# Substitutions in a nanobody designed against 5-formyltetrahydrofolate cyclo-ligase

The starting design is a nanobody modelled against a largely helical surface of 5-formyltetrahydrofolate cyclo-ligase from Oligoflexus.

Starting design: QVQLQESGGGLVQAGGSLRLSCAASERISRFVTVGWFRQGPGKEREFAAAILTLVGKTYYADSVKGRFTISRDNDKNTVYLQMNSLKPDDTAVYYCAAGRRNVNLENLDPSDYAYWGQGTQVTVSS

Target: MHKATLRKQLLQKRLAMPESEWCDKSQKLVQQLLTWMKGQTFDHYILYRSFRREPSLEQLAALLPVQATYYPRIQGQSMDFYSSSGAFVTNRFGLEEPEPHPAHQLLTFSPKTLLIIPALAYDHRCFRLGYGGGFFDRFLAHHKVTTLGVCFEAFLVNELPTEPHDHPVQSVSTDSRFLTAPP

Predicted structure:
């Protein structure tokens, strides 16, 4: 199936999810993340604001240090990250982004940086089907961070179409289970 | 859609106790935060207490700390405010509030809560 057709089908399916189901499954996913994070140390957490029924991470964000929690902002073809201590604005697509204050920008990245990546789907190999902009792929080409993909269980598929330059995330959590990318 | 209904307000003498209840029309686990705000005569609405629904961590305004206790009963979809050692300055309309977004717990602002009850009057006589 062509990626563009698959994206459209999966987005329609996700948008049809009732709000109560979205909230309940988001809570279960956050509980999975908290269990996985137990006993690990990260210097910085990069989250996202939910857009078009992505799993909500608001319950996780409430438990993290504000100064260590960052959110993406699109800058041309790249992605910058700013602390959650600043103000948020809604961009032209309806996505909430942090204001680009230089004092709040995350400039250093390492395996002690946790990047939580939403997608329309993940597969059992931990490949993702994103929205087609390539922003995470470009960021990950230049930075080594700890990656964790998230989606609802209904959007964990057997195998996604992939291209030679696509890279899996290290692990995926759904509202039901946790997967690690095969070696 | 979401409804919050307060109860348990009334008239009480200084030094007395009251327990407020906030019944939600859905599971309280679907909110990030549930809390209580109050508005005294001629005053602005102010934060009193809040609970993070996932882990049960609680927060209190300095003016009520040690005297008020927020708690929850998930099976009844209800959040409680136990108010002890009441003072005349505690006289206010008490509002239950809830939100689905992470709120700034260092600056607890009413505008960060999307859902509100109608309020229940608490009057503390001397």
């Amino acid at each position: 199936m062509h990626k563009a057709t698959l994206r459209k089908q999966l987005l329609q399916k996700r948008l049809a999810m009732p709000e109560s189901e979205w909230c309940d499954k988001s809570q279960k996913l956050v509980q999975q993340l908290l269990t996985w994070m137990k006993g690990q140390t990260f210097d910085h957490y990069i989250l996202y604001r939910s857009f078009r029924r992505e799993p909500s991470l608001e319950q996780l964000a409430a438990l993290l240090p504000v100064q260590a929690t960052y959110y993406p902002r699109i800058q041309g073809q790249s992605m910058d990250f700013y602390s959650s201590s600043g103000a948020f604005v809604t961009n032209r697509f309806g996505l909430e982004e942090p204001e680009p204050h230089p004092a709040h920008q995350l400039l250093t990245f390492s395996p002690k940086t946790l990047l939580i990546i939403p997608a329309l789907a993940y597969d059992h190999r931990c490949f993702r089907l994103g929205y087609g902009g390539g922003f995470f792929d470009r960021f990950l080409a230049h930075h080594k961070v700890t990656t964790l993909g998230v989606c609802f269980e209904a959007f964990l598929v057997n195998e996604l179409p992939t291209e030679p330059h696509d890279h899996p995330v290290q692990s995926v959590s759904t509202d039901s289970r946790f997967l690690t990318a095969p070696p | 859609q979401v409804q919050l209904q307060e109860s348990g307000g009334g008239l009480v003498q200084a030094g007395g106790s009251l327990r407020l209840s906030c019944a939600a029309s859905e599971r309280i686990s679907r909110f990030v935060t549930v809390g209580w705000f109050r508005q005294g005569p001629g005053k602005e609405r102010e934060f009193a207490a809040a609970i993070l629904t996932l882990v049960g961590k609680t927060y209190y305004a300095d003016s009520v700390k040690g005297r008020f206790t927020i708690s929850r009963d998930n099976d009844k979809n209800t959040v409680y405010l136990q108010m002890n050692s009441l003072k005349p300055d505690d006289t206010a309309v008490y509002y239950c509030a809830a939100g689905r977004r992470n709120v700034n717990l260092e600056n607890l602002d009413p505008s960060d809560y999307a859902y509100w009850g109608q309020g229940t009057q608490v009057t503390v006589s001397s």

Numbering is sequential along each chain and follows no antibody scheme. CDR1 lies along target C23, D24 and Q27 and reaches E58 and Q59. CDR2 meets target Q27, Q31, Q59, A62 and L63, while CDR3 spans E19, C23, E58, A61, A62 and E96. All structures and changes in binding are predictions, not measurements. Each step modifies the best design so far, called the incumbent.

## The loop arginines and their hydrophobic neighbours

Step 1 substitutes R to N at position 30, L to V at 54 and R to Y at 101. Binder R30 touches target C23 and pairs with D24, L54 rests against target Q27, Q31 and Q59, and R101 forms a salt bridge with target E96 near R49. Predicted binding is greatly reduced. The variant cannot be placed reliably, so lost charge pairing and thinner packing are only possible explanations.

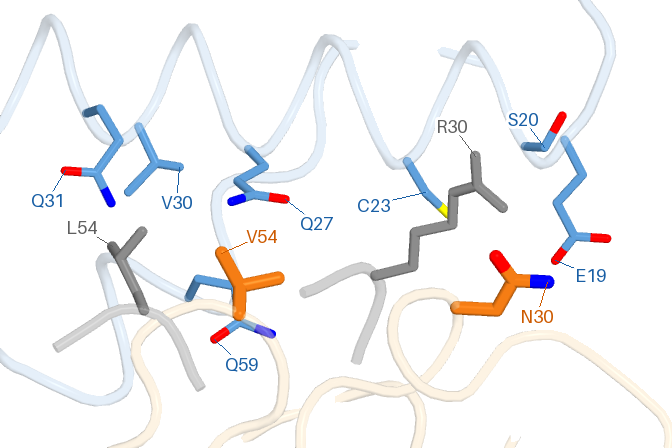
L to V at 54 and R to N at 30, with old side chains gray, new ones orange and target residues, including C23, Q27 and Q59, blue. Throughout, dashed lines are the polar contacts of just the one model drawn; the text counts only contacts that most of the models share.

Step 2 combines V to K at position 32, R to W at 100 and R to H at 101. Binder V32 lies against target E58 and Q59, while R100 and R101 pair with target E19 and E96, respectively. The variant is expected to be a much weaker binder. Its orientation is uncertain, and removal of the arginines cannot be separated from possible crowding by the lysine.

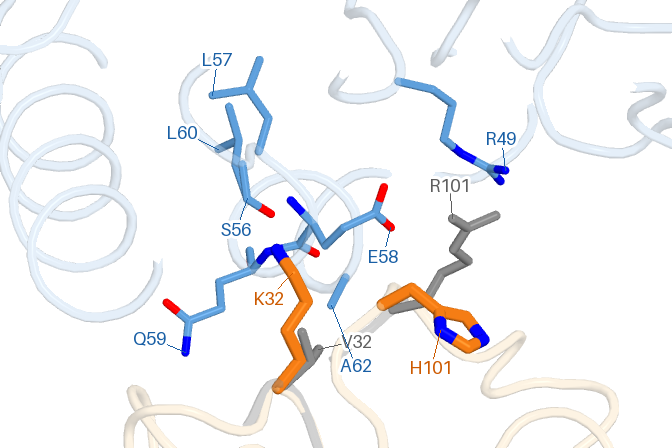
V to K at 32 and R to H at 101, overlaid on the earlier pose near target R49, E58 and Q59.

Step 3 introduces F to V at position 31, L to M at 52 and R to G at 100. Binder F31 makes a backbone hydrogen bond to target Q59, L52 touches target A62, and R100 meets target E19 and C23. Predicted binding is sharply reduced, and no dependable complex emerges. Glycine gives up a salt bridge and may loosen CDR3, though the other substitutions could also contribute.

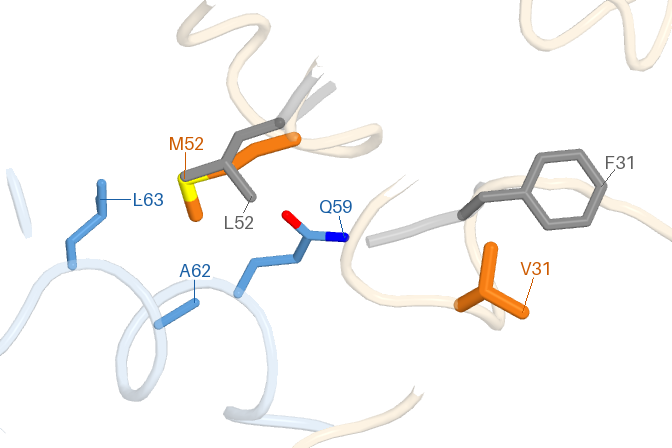
L to M at 52 and F to V at 31, with target Q59, A62 and L63.

Step 4 makes L to T at position 54, V to W at 55 and R to K at 101. Binder L54 sits among the target glutamines, V55 touches target L63, and R101 pairs with target E96. A much weaker binder is expected, and the starting design remains the incumbent. No trustworthy contacts are available. Positive charge is preserved, which suggests that CDR2 fit, arginine's particular geometry or both matter.

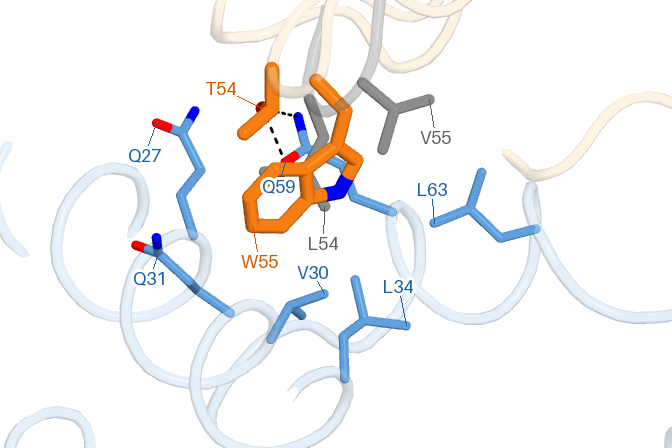
L to T at 54 and V to W at 55, near target Q27, Q31, L34 and L63.

## CDR3 beside target E58

Step 5 substitutes N to S at position 102, where the asparagine makes a backbone hydrogen bond to target E58 and touches A61 and A62. Predicted binding is improved, and S102 is carried forward. Serine keeps these contacts and adds a side-chain hydrogen bond to E58, while binder R30 loses its packing against target D24 but retains the salt bridge. The gain may reflect the new bond or the easier fit of a smaller residue.

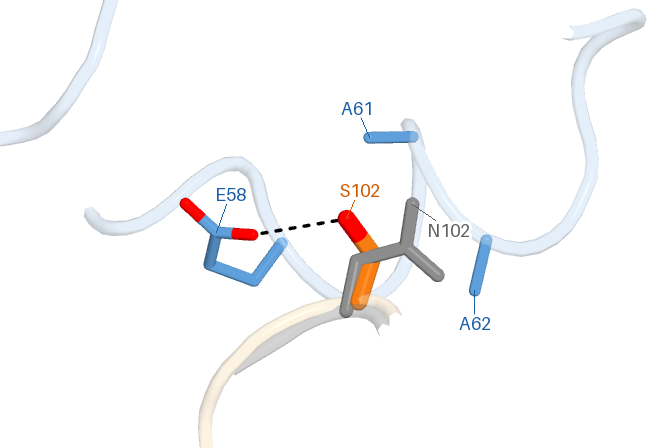
N to S at 102, beside target E58, A61 and A62.

## CDR1 and the adjoining loops

Step 6 brings together R to Y at position 27, V to L at 32 and R to Y at 101. In the incumbent, R27 pairs with target D24, V32 touches target E58 and Q59, and R101 lies against target R49 and E58 while pairing with E96. Predicted binding is greatly reduced. The pose is unresolved, but lost salt bridges or extra bulk at 32 could be responsible.

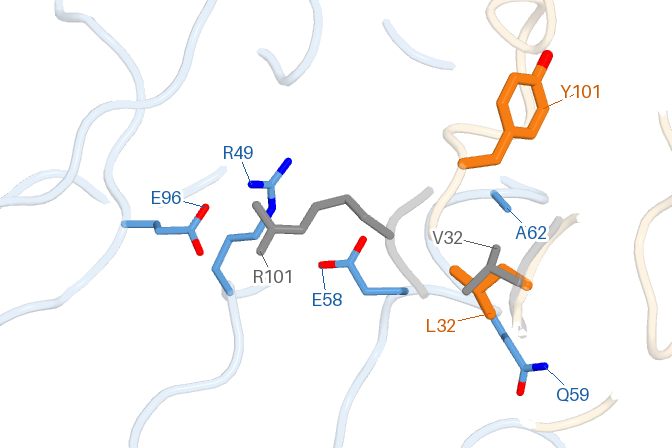
V to L at 32 and R to Y at 101, overlaid on the earlier pose near target R49, E58, Q59 and E96.

Step 7 substitutes R to K at position 30, V to I at 55 and R to F at 101. Binder R30 contacts target S20, C23 and D24, V55 meets target L63, and R101 pairs with target E96. This variant is expected to be a far weaker binder and has no well-defined placement. Phenylalanine is the most drastic change chemically, but the conservative substitutions cannot be assumed harmless.

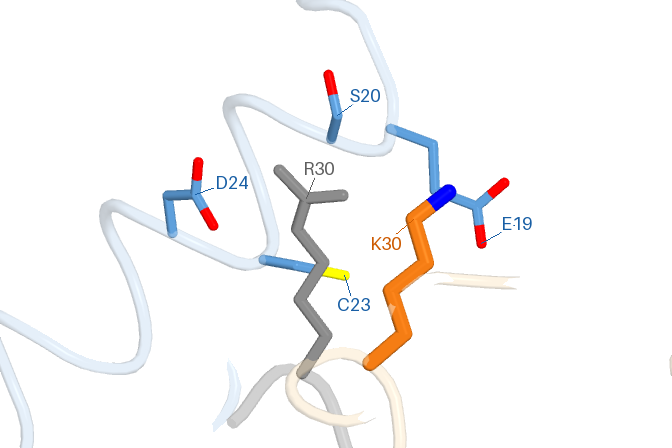
R to K at 30, near target E19, S20, C23 and D24.

Step 8 combines R to H at position 27, R to P at 30 and L to T at 54. Both arginines pair with target D24, and the leucine contacts target Q27, Q31 and Q59. Predicted binding is reduced by a wide margin. With no reliable complex to inspect, candidate causes include weaker attraction to D24, a CDR1 backbone constrained by proline and poorer packing at 54.

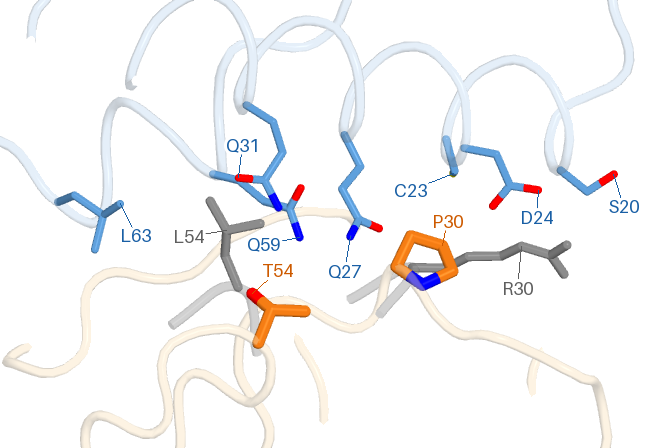
L to T at 54 and R to P at 30, overlaid on the earlier pose near target C23, D24, Q27 and Q59.

Step 9 makes a single substitution, F to S at position 31. The phenylalanine contacts the target only through a backbone hydrogen bond to Q59. The result is expected to be a much weaker binder, and its position on the target becomes uncertain. Direct contacts do not explain this. The hydrophobic side chain may support the shape of CDR1 from within the nanobody.

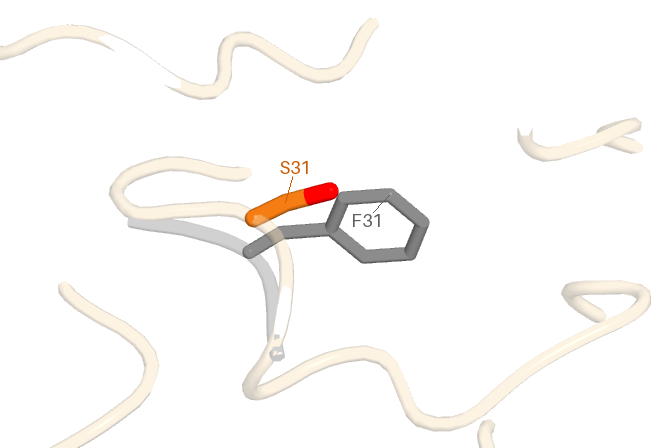
F to S at 31, with no target residue close enough to be drawn.

Step 10 introduces F to L at position 31, S to A at 102 and Y to F at 113. Binder F31 has its backbone bond to target Q59, S102 bonds to target E58 and touches A61 and A62, and Y113 has no persistent target contact. Predicted binding is improved, and all three substitutions enter the incumbent.

Binder L31 and A102 preserve the backbone bonds, A102 still touches both target alanines, and F113 remains without a steady partner. The serine's side-chain bond therefore appears dispensable, and leucine may supply the hydrophobic support that serine could not at 31. No individual substitution can be credited.

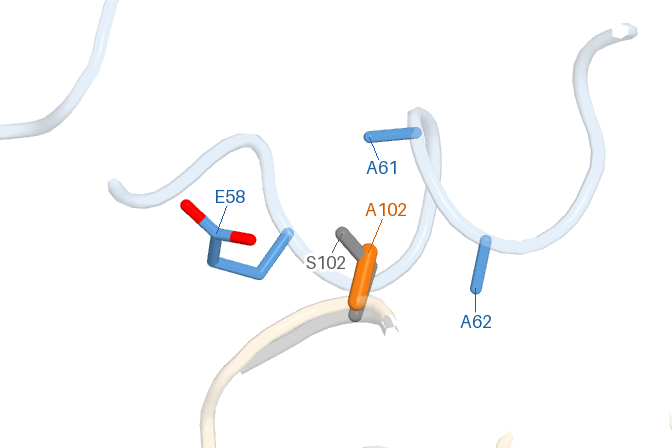
S to A at 102, beside target E58, A61 and A62.

## The patches around target D24 and E58

Step 11 substitutes R to Y at position 30, where arginine lies against target S20 and C23 and forms a salt bridge with D24. The variant is expected to be a stronger binder and becomes the incumbent. Tyrosine covers S20, C23 and D24 and hydrogen-bonds to D24. Its broad ring probably fits this helical face better than a flexible arginine does, while still offering the aspartate a polar partner.

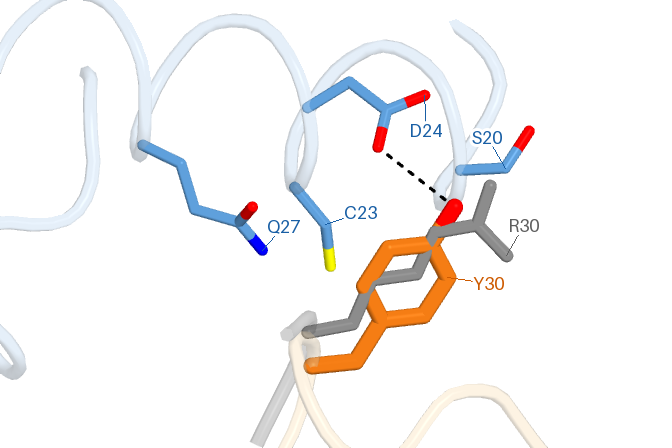
R to Y at 30, with target S20, C23, D24 and Q27.

Step 12 makes A to N at position 102, restoring the starting residue. The alanine has a backbone bond to target E58 and sits against A61 and A62. Predicted binding is greatly reduced. Asparagine keeps those contacts, but binder L52 parts from target L63 and binder N104 from target V66. A larger residue may push the neighbouring loops away, consistent with the earlier gain from serine.

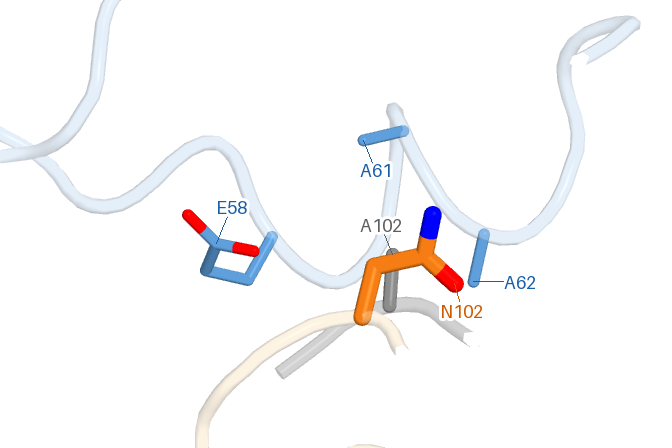
A to N at 102, beside target E58, A61 and A62.

Step 13 combines Y to G at position 30, T to L at 53 and R to H at 101. Binder Y30 covers target S20, C23 and D24, T53 hydrogen-bonds to target Q59, and R101 now pairs with target E58 as well as E96. A far weaker binder is expected.

Binder G30 only grazes target C23, and L53 has no lasting contact. Binder H101 touches target R49 and hydrogen-bonds to E58, without the salt bridges. Binder S29 also loses its backbone bond to target Q59, and N104 leaves target V66. Contacts are lost in every loop, so the cost may be shared.

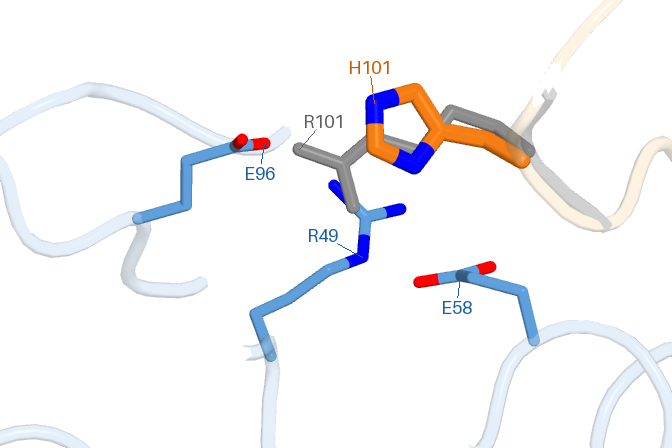
R to H at 101, among target R49, E58 and E96.

Step 14 substitutes Y to W at position 30, replacing the ring that covers target S20, C23 and D24. Predicted binding is essentially unchanged, and the incumbent keeps Y30. Tryptophan reproduces both the packing and the hydrogen bond to D24, suggesting that either aromatic donor suits this patch.

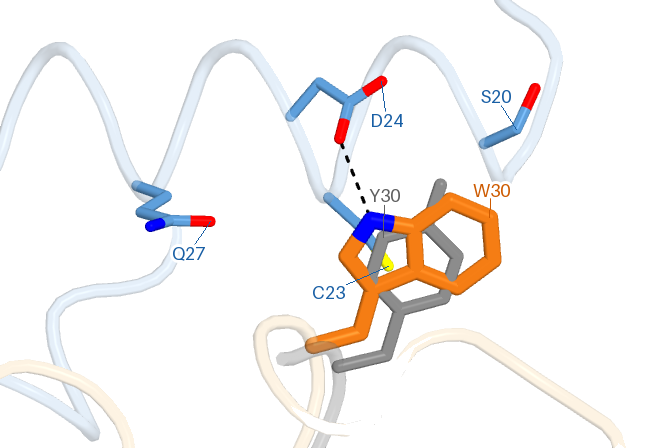
Y to W at 30, with target S20, C23, D24 and Q27.

Step 15 substitutes Y to E at position 30, again replacing the tyrosine bonded to target D24. Predicted binding is reduced. Glutamate touches only target C23, and binder S29 loses its backbone bond to target Q59. A smaller packing surface and repulsion from D24 are the likely causes.

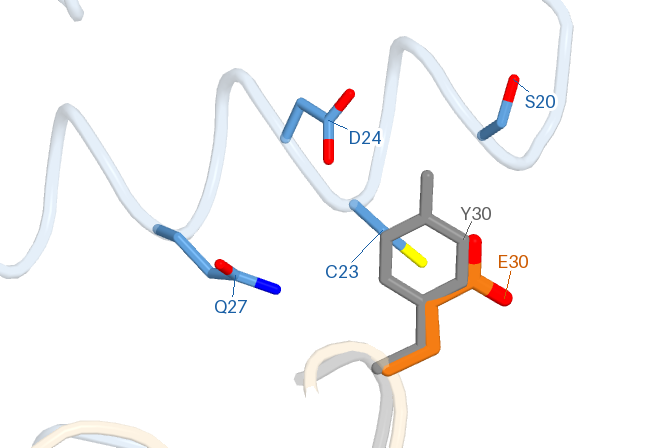
Y to E at 30, with target S20, C23, D24 and Q27.

## The whole interface

The best design is that of step 11, which is expected to be a much stronger binder than the start. It carries R to Y at position 30, F to L at 31, N to A at 102 and Y to F at 113.

Final design: QVQLQESGGGLVQAGGSLRLSCAASERISYLVTVGWFRQGPGKEREFAAAILTLVGKTYYADSVKGRFTISRDNDKNTVYLQMNSLKPDDTAVYYCAAGRRAVNLENLDPSDFAYWGQGTQVTVSS

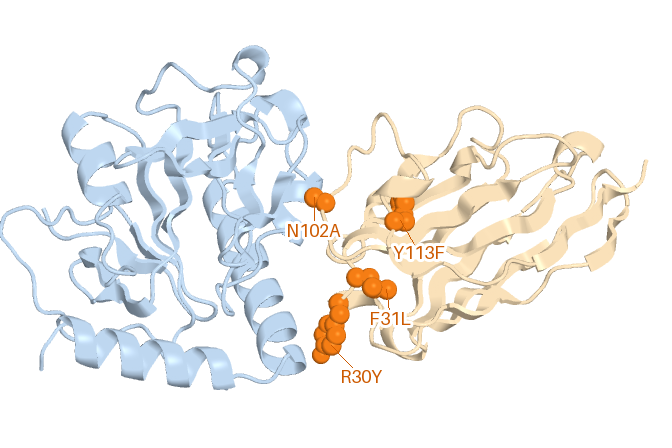
The final complex, with the target pale blue, the binder pale orange and side chains that differ from the start as orange spheres.

The predictions favor an aromatic hydrogen-bond donor, Y or W, at binder position 30 to cover target S20, C23 and D24. They favor a small residue, A or S, at 102 against target E58, A61 and A62, and a sizeable hydrophobic residue, F or L, at 31. Single substitutions argue against glutamate at 30, serine at 31 and asparagine at 102.

Target Q59 is central to the modelled interface, hydrogen-bonding with binder S29, L31 and T53, while aliphatic V32, L52, L54 and V55 pack nearby. Binder R27 pairs with target D24, R100 with target E19, and R101 with target E58 and E96. The predictions favor keeping these arginines, the threonine and the aliphatic residues. Every variant altering them has greatly reduced predicted binding, although each was changed only in combination and its individual importance remains uncertain.